# Fitting a minibinder to a SitI3 family protein

The surface this minibinder covers spans a set of strands bearing aromatic and acidic side chains, their neighboring loops, and a partly hydrophobic helix. It belongs to a SitI3 family protein from Archangiaceae. All structures and binding outcomes here are computed, not measured.

Target sequence: MSLDYEFCVASDSDPQDVLNLVMAELGLTVKISRSADGNYEDVVGPGFLAYAYSMPSPVRMLYKESLDIEPKLAVHFTLSYDPVPGEWQKAVASMLRGVLAVVREEQGDAVLVFNGDYVLLLRREGHLVLDGNSGLWNPERLSLVAMPYTLEKLPTM

Starting binder, the first lead: DRRRRLRRRLYRFYIRFQKYKYYFYRFGNERYYREFKRVKRPFKYFLRRAYDYFRRLGDYEFAYFARDLLLFLINF

Backbone model:
């Protein structure tokens, strides 16, 4: 089973700068990899892979239509569900730390979406709302937030 | 609303395509190549239908999005 998360933010930053911010929060270094398509910057962390990209126009339109936000860049996280005890829990915590670091540093609207469908975090016009229904935001993870928020049922994409 | 549901489904395919492309080209991971090949035919069928649907509606941003993904899939 694939556990894919898209963290999207309305920012004029280069996607790689945002990825660097995430990885700096985690104490990790973005690595440059070479391929037939050129150079790529990504991070393989404990139990996750992450990369950043500029959002294509139709995807941006979907976010505007569904959530009334206009993000410009995204950080993709793939979390491993494979069973090293505790690794998945650490990977989730790592992702949330990185996401929240960007939310603290960037002022624009932001959203965390699970599998392109379920909204887990939404900041719109400076108001941070966390999804109260998914079970993602347990007390330990809420302690990571360290800024004002509400817990509400969020719409789907 | 069929239009919204199809746009979301196309987005979920885009997420998967981008991930498989990323893992395959960056890491040469044969597992992702085999997984991609396994789903290739259903994806092509969906993308052709999505293109036709959005084009008929004049939803050209999503019509061309589906077409570009189809072209990538065919050439991969």
């Amino acid at each position: 089973m694939s556990l894919d998360y898209e963290f999207c933010v309305a920012s004029d930053s280069d996607p790689q700068d945002v990825l660097n911010l995430v990885m700096a929060e985690l104490g990790l270094t973005v690595k440059i990899s070479r391929s037939a398509d050129g150079n790529y910057e990504d991070v393989v962390g404990p139990g996750f892979l992450a990369y950043a990209y500029s959002m294509p126009s139709p995807v941006r339109m979907l976010y505007k239509e569904s959530l009334d936000i206009e993000p410009k860049l995204a950080v993709h996280f793939t979390l491993s569900y494979d069973p090293v005890p505790g690794e998945w829990q650490k990977a989730v915590a790592s992702m949330l730390r990185g996401v929240l670091a960007v939310v603290r540093e960037e002022q624009g609207d932001a959203v965390l979406v699970f599998n392109g469908d379920y909204v887990l975090l939404l900041r719109r016009e400076g108001h941070l709302v966390l999804d109260g229904n998914s079970g993602l935001w347990n007390p330990e993870r809420l302690s990571l937030v360290a800024m004002p928020y509400t817990l509400e049922k969020l719409p789907t994409m | 609303d069929r239009r919204r549901r199809l746009r979301r489904r196309l987005y979920r395919f885009y997420i998967r395509f981008q991930k498989y492309k990323y893992y395959f080209y960056r890491f040469g991971n044969e597992r992702y190549y085999r997984e991609f090949k396994r789903v290739k035919r259903p994806f092509k069928y969906f993308l052709r239908r999505a293109y036709d649907y959005f084009r008929r509606l004049g939803d050209y941003e999503f019509a061309y999005f589906a077409r570009d993904l189809l072209l990538f899939l065919i050439n991969f």

## 1. R4->Y and R26->G

What do R4->Y and R26->G do to binding?

They strengthen predicted binding, and this design becomes the current lead. Binder position 4 trades hydrogen bonds to the target's tail for packing against target L62, E65 and S66. Position 26 loses its salt bridge to target D42 but hydrogen-bonds to target S33 through its backbone. Neither mutation can be credited alone.

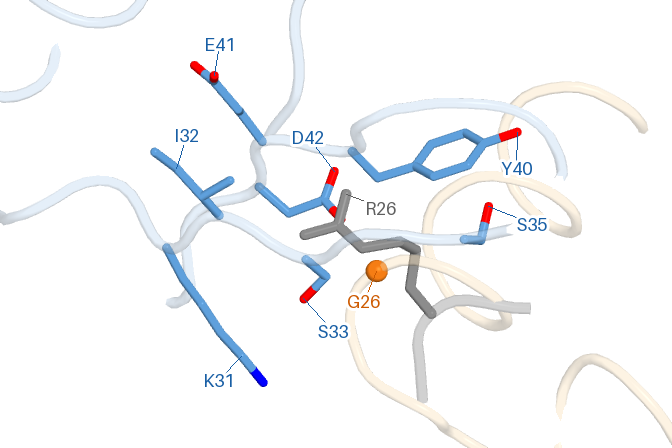
R26->G, with the old side chain gray, the new residue orange, and target residues including S33, Y40 and D42 blue. These views use one predicted model apiece and draw its polar contacts as dashes; the description keeps to bonds found in a majority of the models.

## 2. R7->F, I15->E and F27->I

Is it true that R7->F, I15->E and F27->I would leave binding unaffected?

No, predicted binding drops sharply, and the binder cannot be placed reliably. Phenylalanine cannot keep position 7's salt bridge to target E65, and glutamate at 15 may repel target E6, but the cause is uncertain.

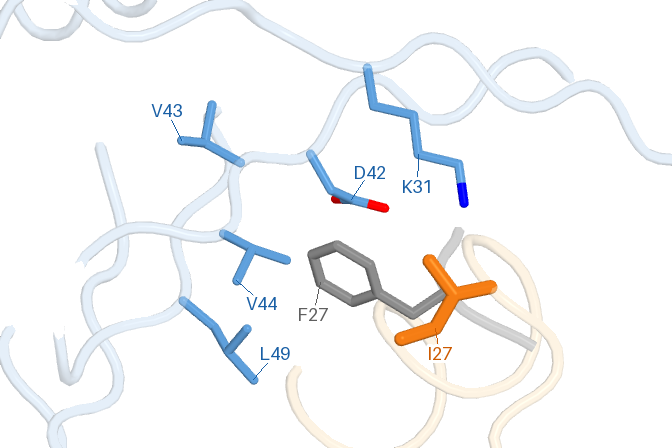
F27->I, laid onto the earlier pose, near target D42, V44 and L49.

## 3. R8->I and K21->R

Would you expect R8->I and K21->R to loosen the binder's hold?

Yes, the modelled hold loosens. Position 8 loses its salt bridge to target D117, while position 21 gains one to target D37. Binder Y23 also lets go of target Y51 and T78, which may contribute.

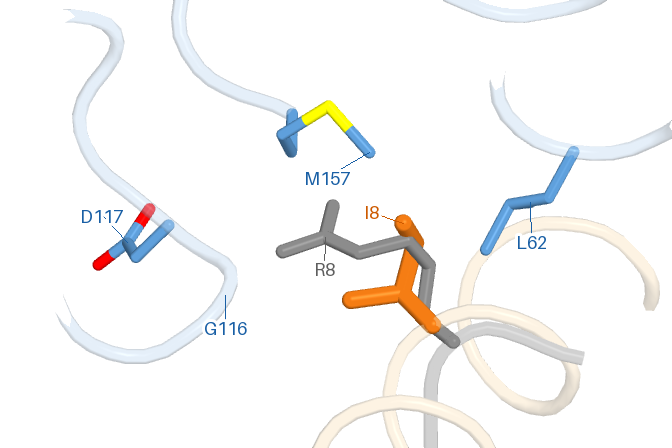
R8->I beside target L62, D117 and M157.

## 4. Q18->N

Does Q18->N improve or worsen binding?

It improves predicted binding and joins the current lead. Both amides rest against target Y51. The shorter one may let the helix settle better, since binder Y11, I15 and K19 gain contacts with target M157, D4 and H76, respectively.

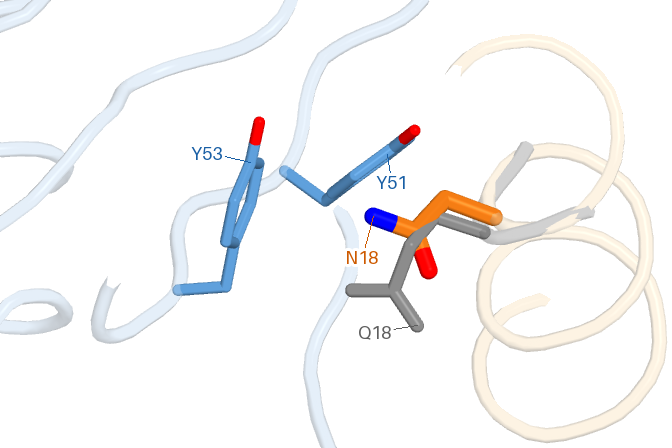
Q18->N beside target Y51 and Y53.

## 5. N18->S and Y22->M

What happens to binding with N18->S and Y22->M?

It is predicted to weaken greatly. Serine only grazes target Y51, and methionine lies against target L49 and T78 instead of Y51 and Y53. Losing contact with these aromatic rings is a plausible cause.

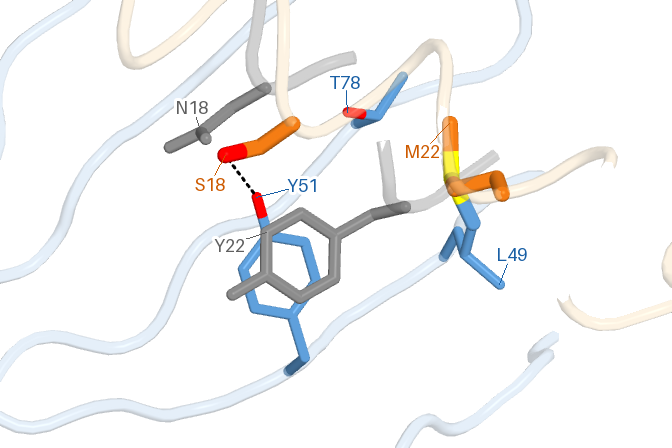
N18->S and Y22->M near target L49, Y51 and T78, with the old binder laid onto the new pose.

## 6. Y14->K and Y25->D

Would Y14->K and Y25->D leave binding as it is?

No, computed binding falls steeply, with no dependable bound arrangement. In the current lead, Y14 meets target Y53, P56 and V59, and Y25 meets target S35. Charged side chains probably replace that ring packing poorly.

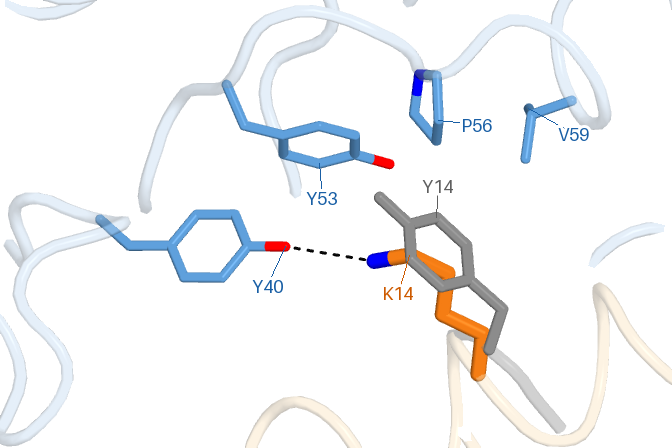
Y14->K with target Y53, P56 and V59.

## 7. R8->M

Should R8->M loosen the binder's hold?

No, the predicted hold is about the same, and the current lead keeps arginine. Methionine gives up the salt bridge to target D117 and lies against target L62 and M157. That bridge appears dispensable, so its loss alone is unlikely to explain design 3.

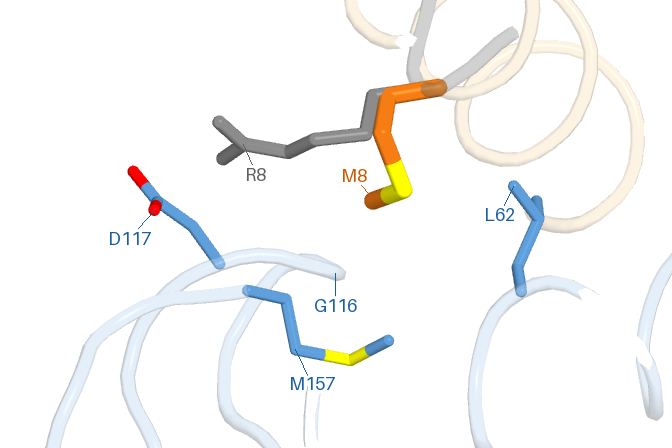
R8->M beside target L62, D117 and M157.

## 8. E61->W

Can you tell whether E61->W improves or worsens binding?

It does neither in the prediction and is not kept. Tryptophan exchanges a hydrogen bond to target S57 for broader packing across target S57, P58 and M61, apparently an even trade.

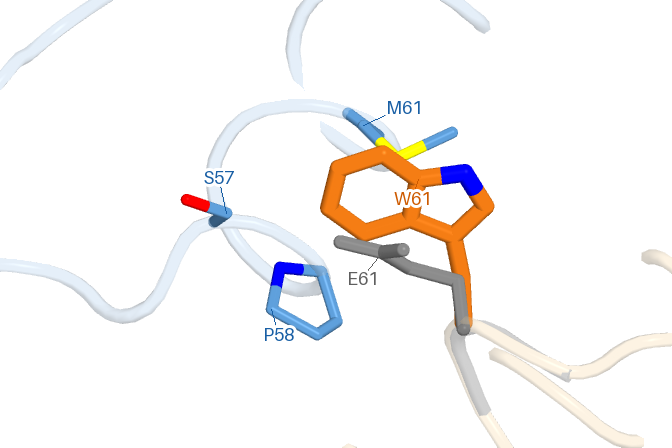
E61->W beside target S57, P58 and M61.

## 9. Y25->R

What does Y25->R do to binding?

It weakens predicted binding. Tyrosine sits against target S35, whereas arginine only brushes target S35, D37 and Y40. A rigid ring may suit this loop better than a flexible, charged chain.

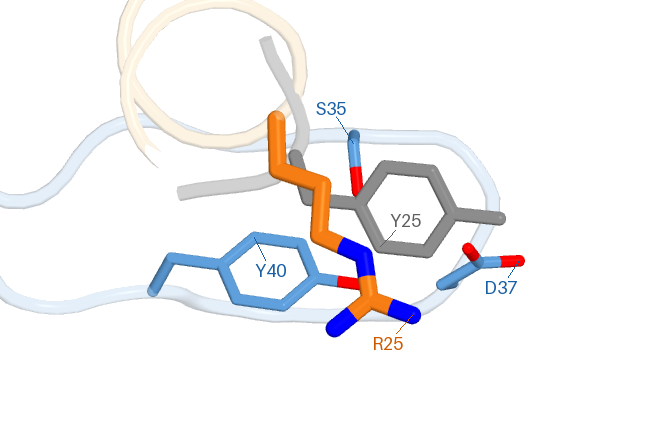
Y25->R beside target S35, D37 and Y40.

## 10. Y22->A

Is it true that Y22->A would leave binding unaffected?

No, modelled binding drops. Alanine touches target Y40 and Y51 but misses Y53, and binder I15, K19 and Y23 each lose a contact. The large ring seems to help seat its neighbors.

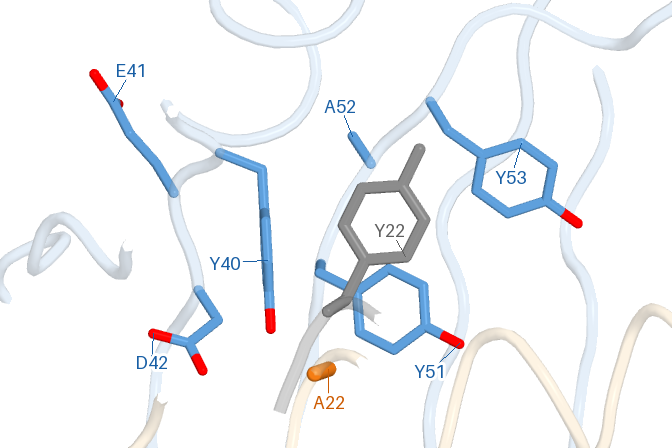
Y22->A near target Y40, Y51 and Y53.

## 11. F27->Q

Would you expect F27->Q to loosen the hold?

No, the computed hold is essentially unchanged, and phenylalanine stays. Glutamine leaves target V44 and L49 but hydrogen-bonds to target D42, which may offset the lost hydrophobic contact.

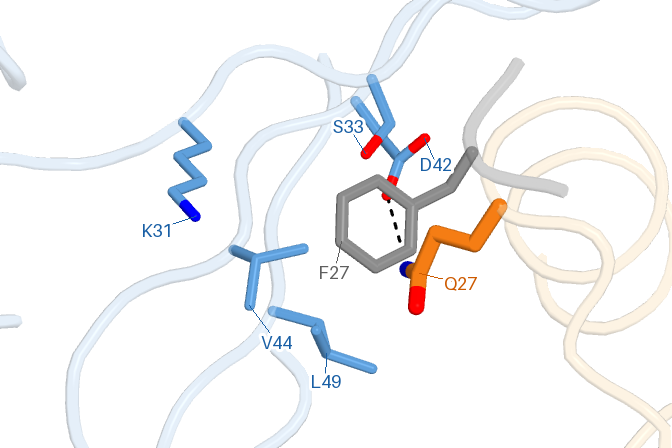
F27->Q near target D42, V44 and L49.

## 12. Y25->N and E61->K

Do Y25->N and E61->K improve or worsen binding?

They worsen predicted binding. Asparagine adds target S33, R34 and Y40 to the existing S35 contact, and lysine keeps glutamate's contacts with target S57 and M61. These do not explain the drop, though binder N18 also loses target Y51.

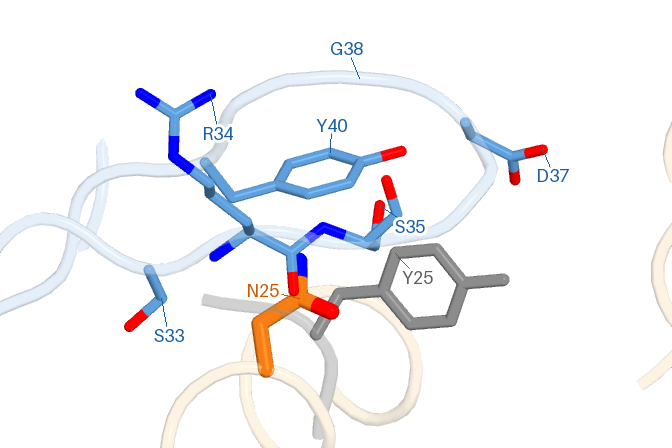
Y25->N near target S33, R34, S35 and Y40.

## 13. Y14->L

How does Y14->L affect binding?

It greatly weakens predicted binding. Leucine keeps target P56 but loses target Y53 and V59. Hydrophobicity alone seems insufficient, and spanning this patch probably takes the reach of an aromatic ring.

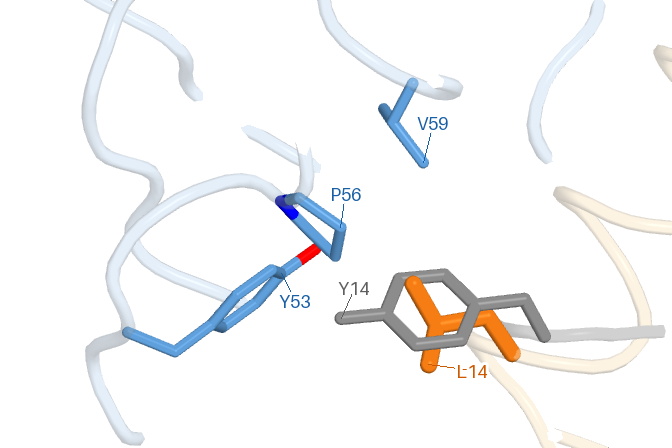
Y14->L beside target Y53, P56 and V59.

## 14. R7->K, Y11->R and F65->Y

Would binding be unaffected by R7->K, Y11->R and F65->Y?

No, it is predicted to fall sharply, and no trustworthy pose emerges. The current lead's Y11 nestles among target V59, L62, Y63 and M157. A charge in that hydrophobic patch is a likely culprit, though it is not tested alone.

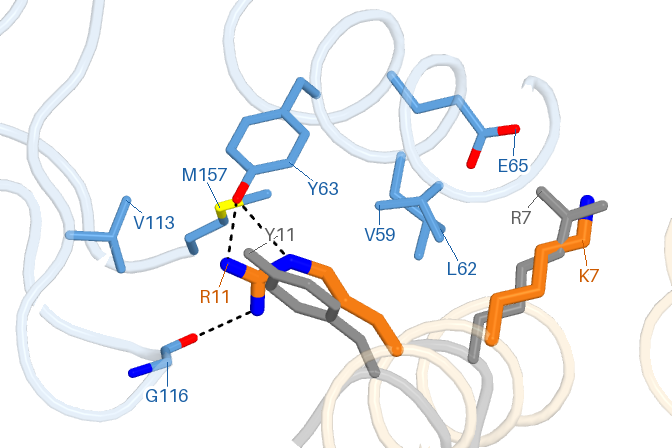
Y11->R and R7->K with target V59, L62, Y63 and E65.

## 15. R7->K, R12->K and E61->L

Would you expect R7->K, R12->K and E61->L to loosen the hold?

No, they tighten the modelled hold, making this design the current lead. The lysines preserve salt bridges to target E65 and D117, and binder K7 adds packing against target L62. Leucine drops the hydrogen bond to target S57 and covers target P58 and M61. The added nonpolar contact may help, but the gain belongs to the mutations as a group.

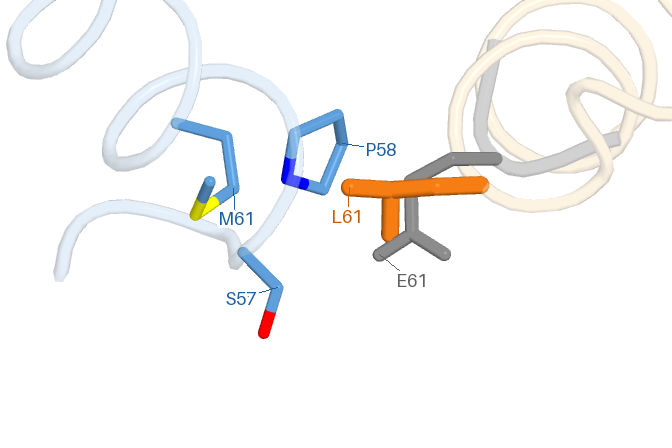
E61->L beside target S57, P58 and M61.

## 16. R31->E and F62->W

Can you tell whether R31->E and F62->W improve or worsen binding?

They worsen computed binding. Position 31 makes no lasting target contact with either side chain. Tryptophan keeps target P58 and adds target L62, yet binder Y23 loses hydrogen bonds to target T78 and the target L49 backbone. Either added bulk or reversed charge might shift the binder.

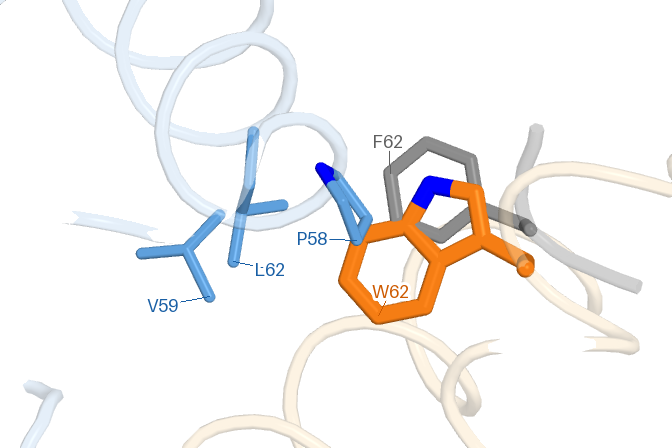
F62->W beside target P58, V59 and L62.

## What this target wants

Design 15 is the best overall, with far better predicted binding than the start. It carries R4->Y, R7->K, R12->K, Q18->N, R26->G and E61->L.

Final sequence: DRRYRLKRRLYKFYIRFNKYKYYFYGFGNERYYREFKRVKRPFKYFLRRAYDYFRRLGDYLFAYFARDLLLFLINF

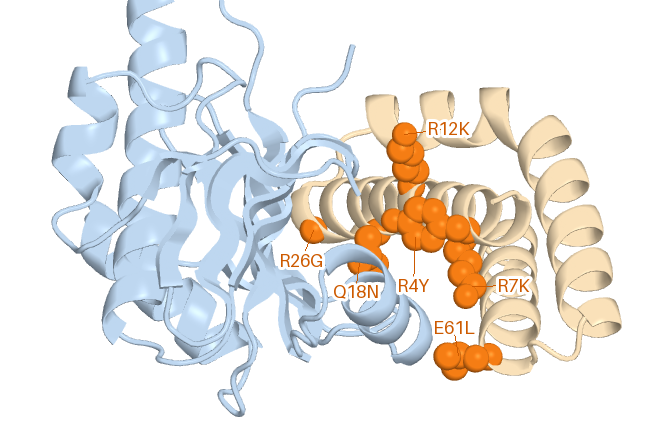
The final complex, with the target pale blue, the binder pale orange and side chains that differ from the start as orange spheres.

The predictions favor a first binder helix lined with tyrosines. Single mutations support Y14 most strongly, against target Y53, P56 and V59, followed by Y22 on the strands and Y25 beside target S35. Binder Y4 and Y11 cover the target helix, though their evidence comes from combined mutations. At binder position 18, asparagine is favored over glutamine.

Around these rings, the best design pairs binder K7, K12 and K19 with target E65, D117 and D4, respectively. Hydrophobic L61, F62 and F65 on the binder's third helix gather around target P58. Binder positions 8, 27 and 61 allow some latitude, accepting methionine, glutamine and tryptophan, respectively.

The predictions argue against replacing the rings at binder positions 14, 22 and 25 with aliphatic or charged side chains, and, less certainly, against placing charges at 11 or 15.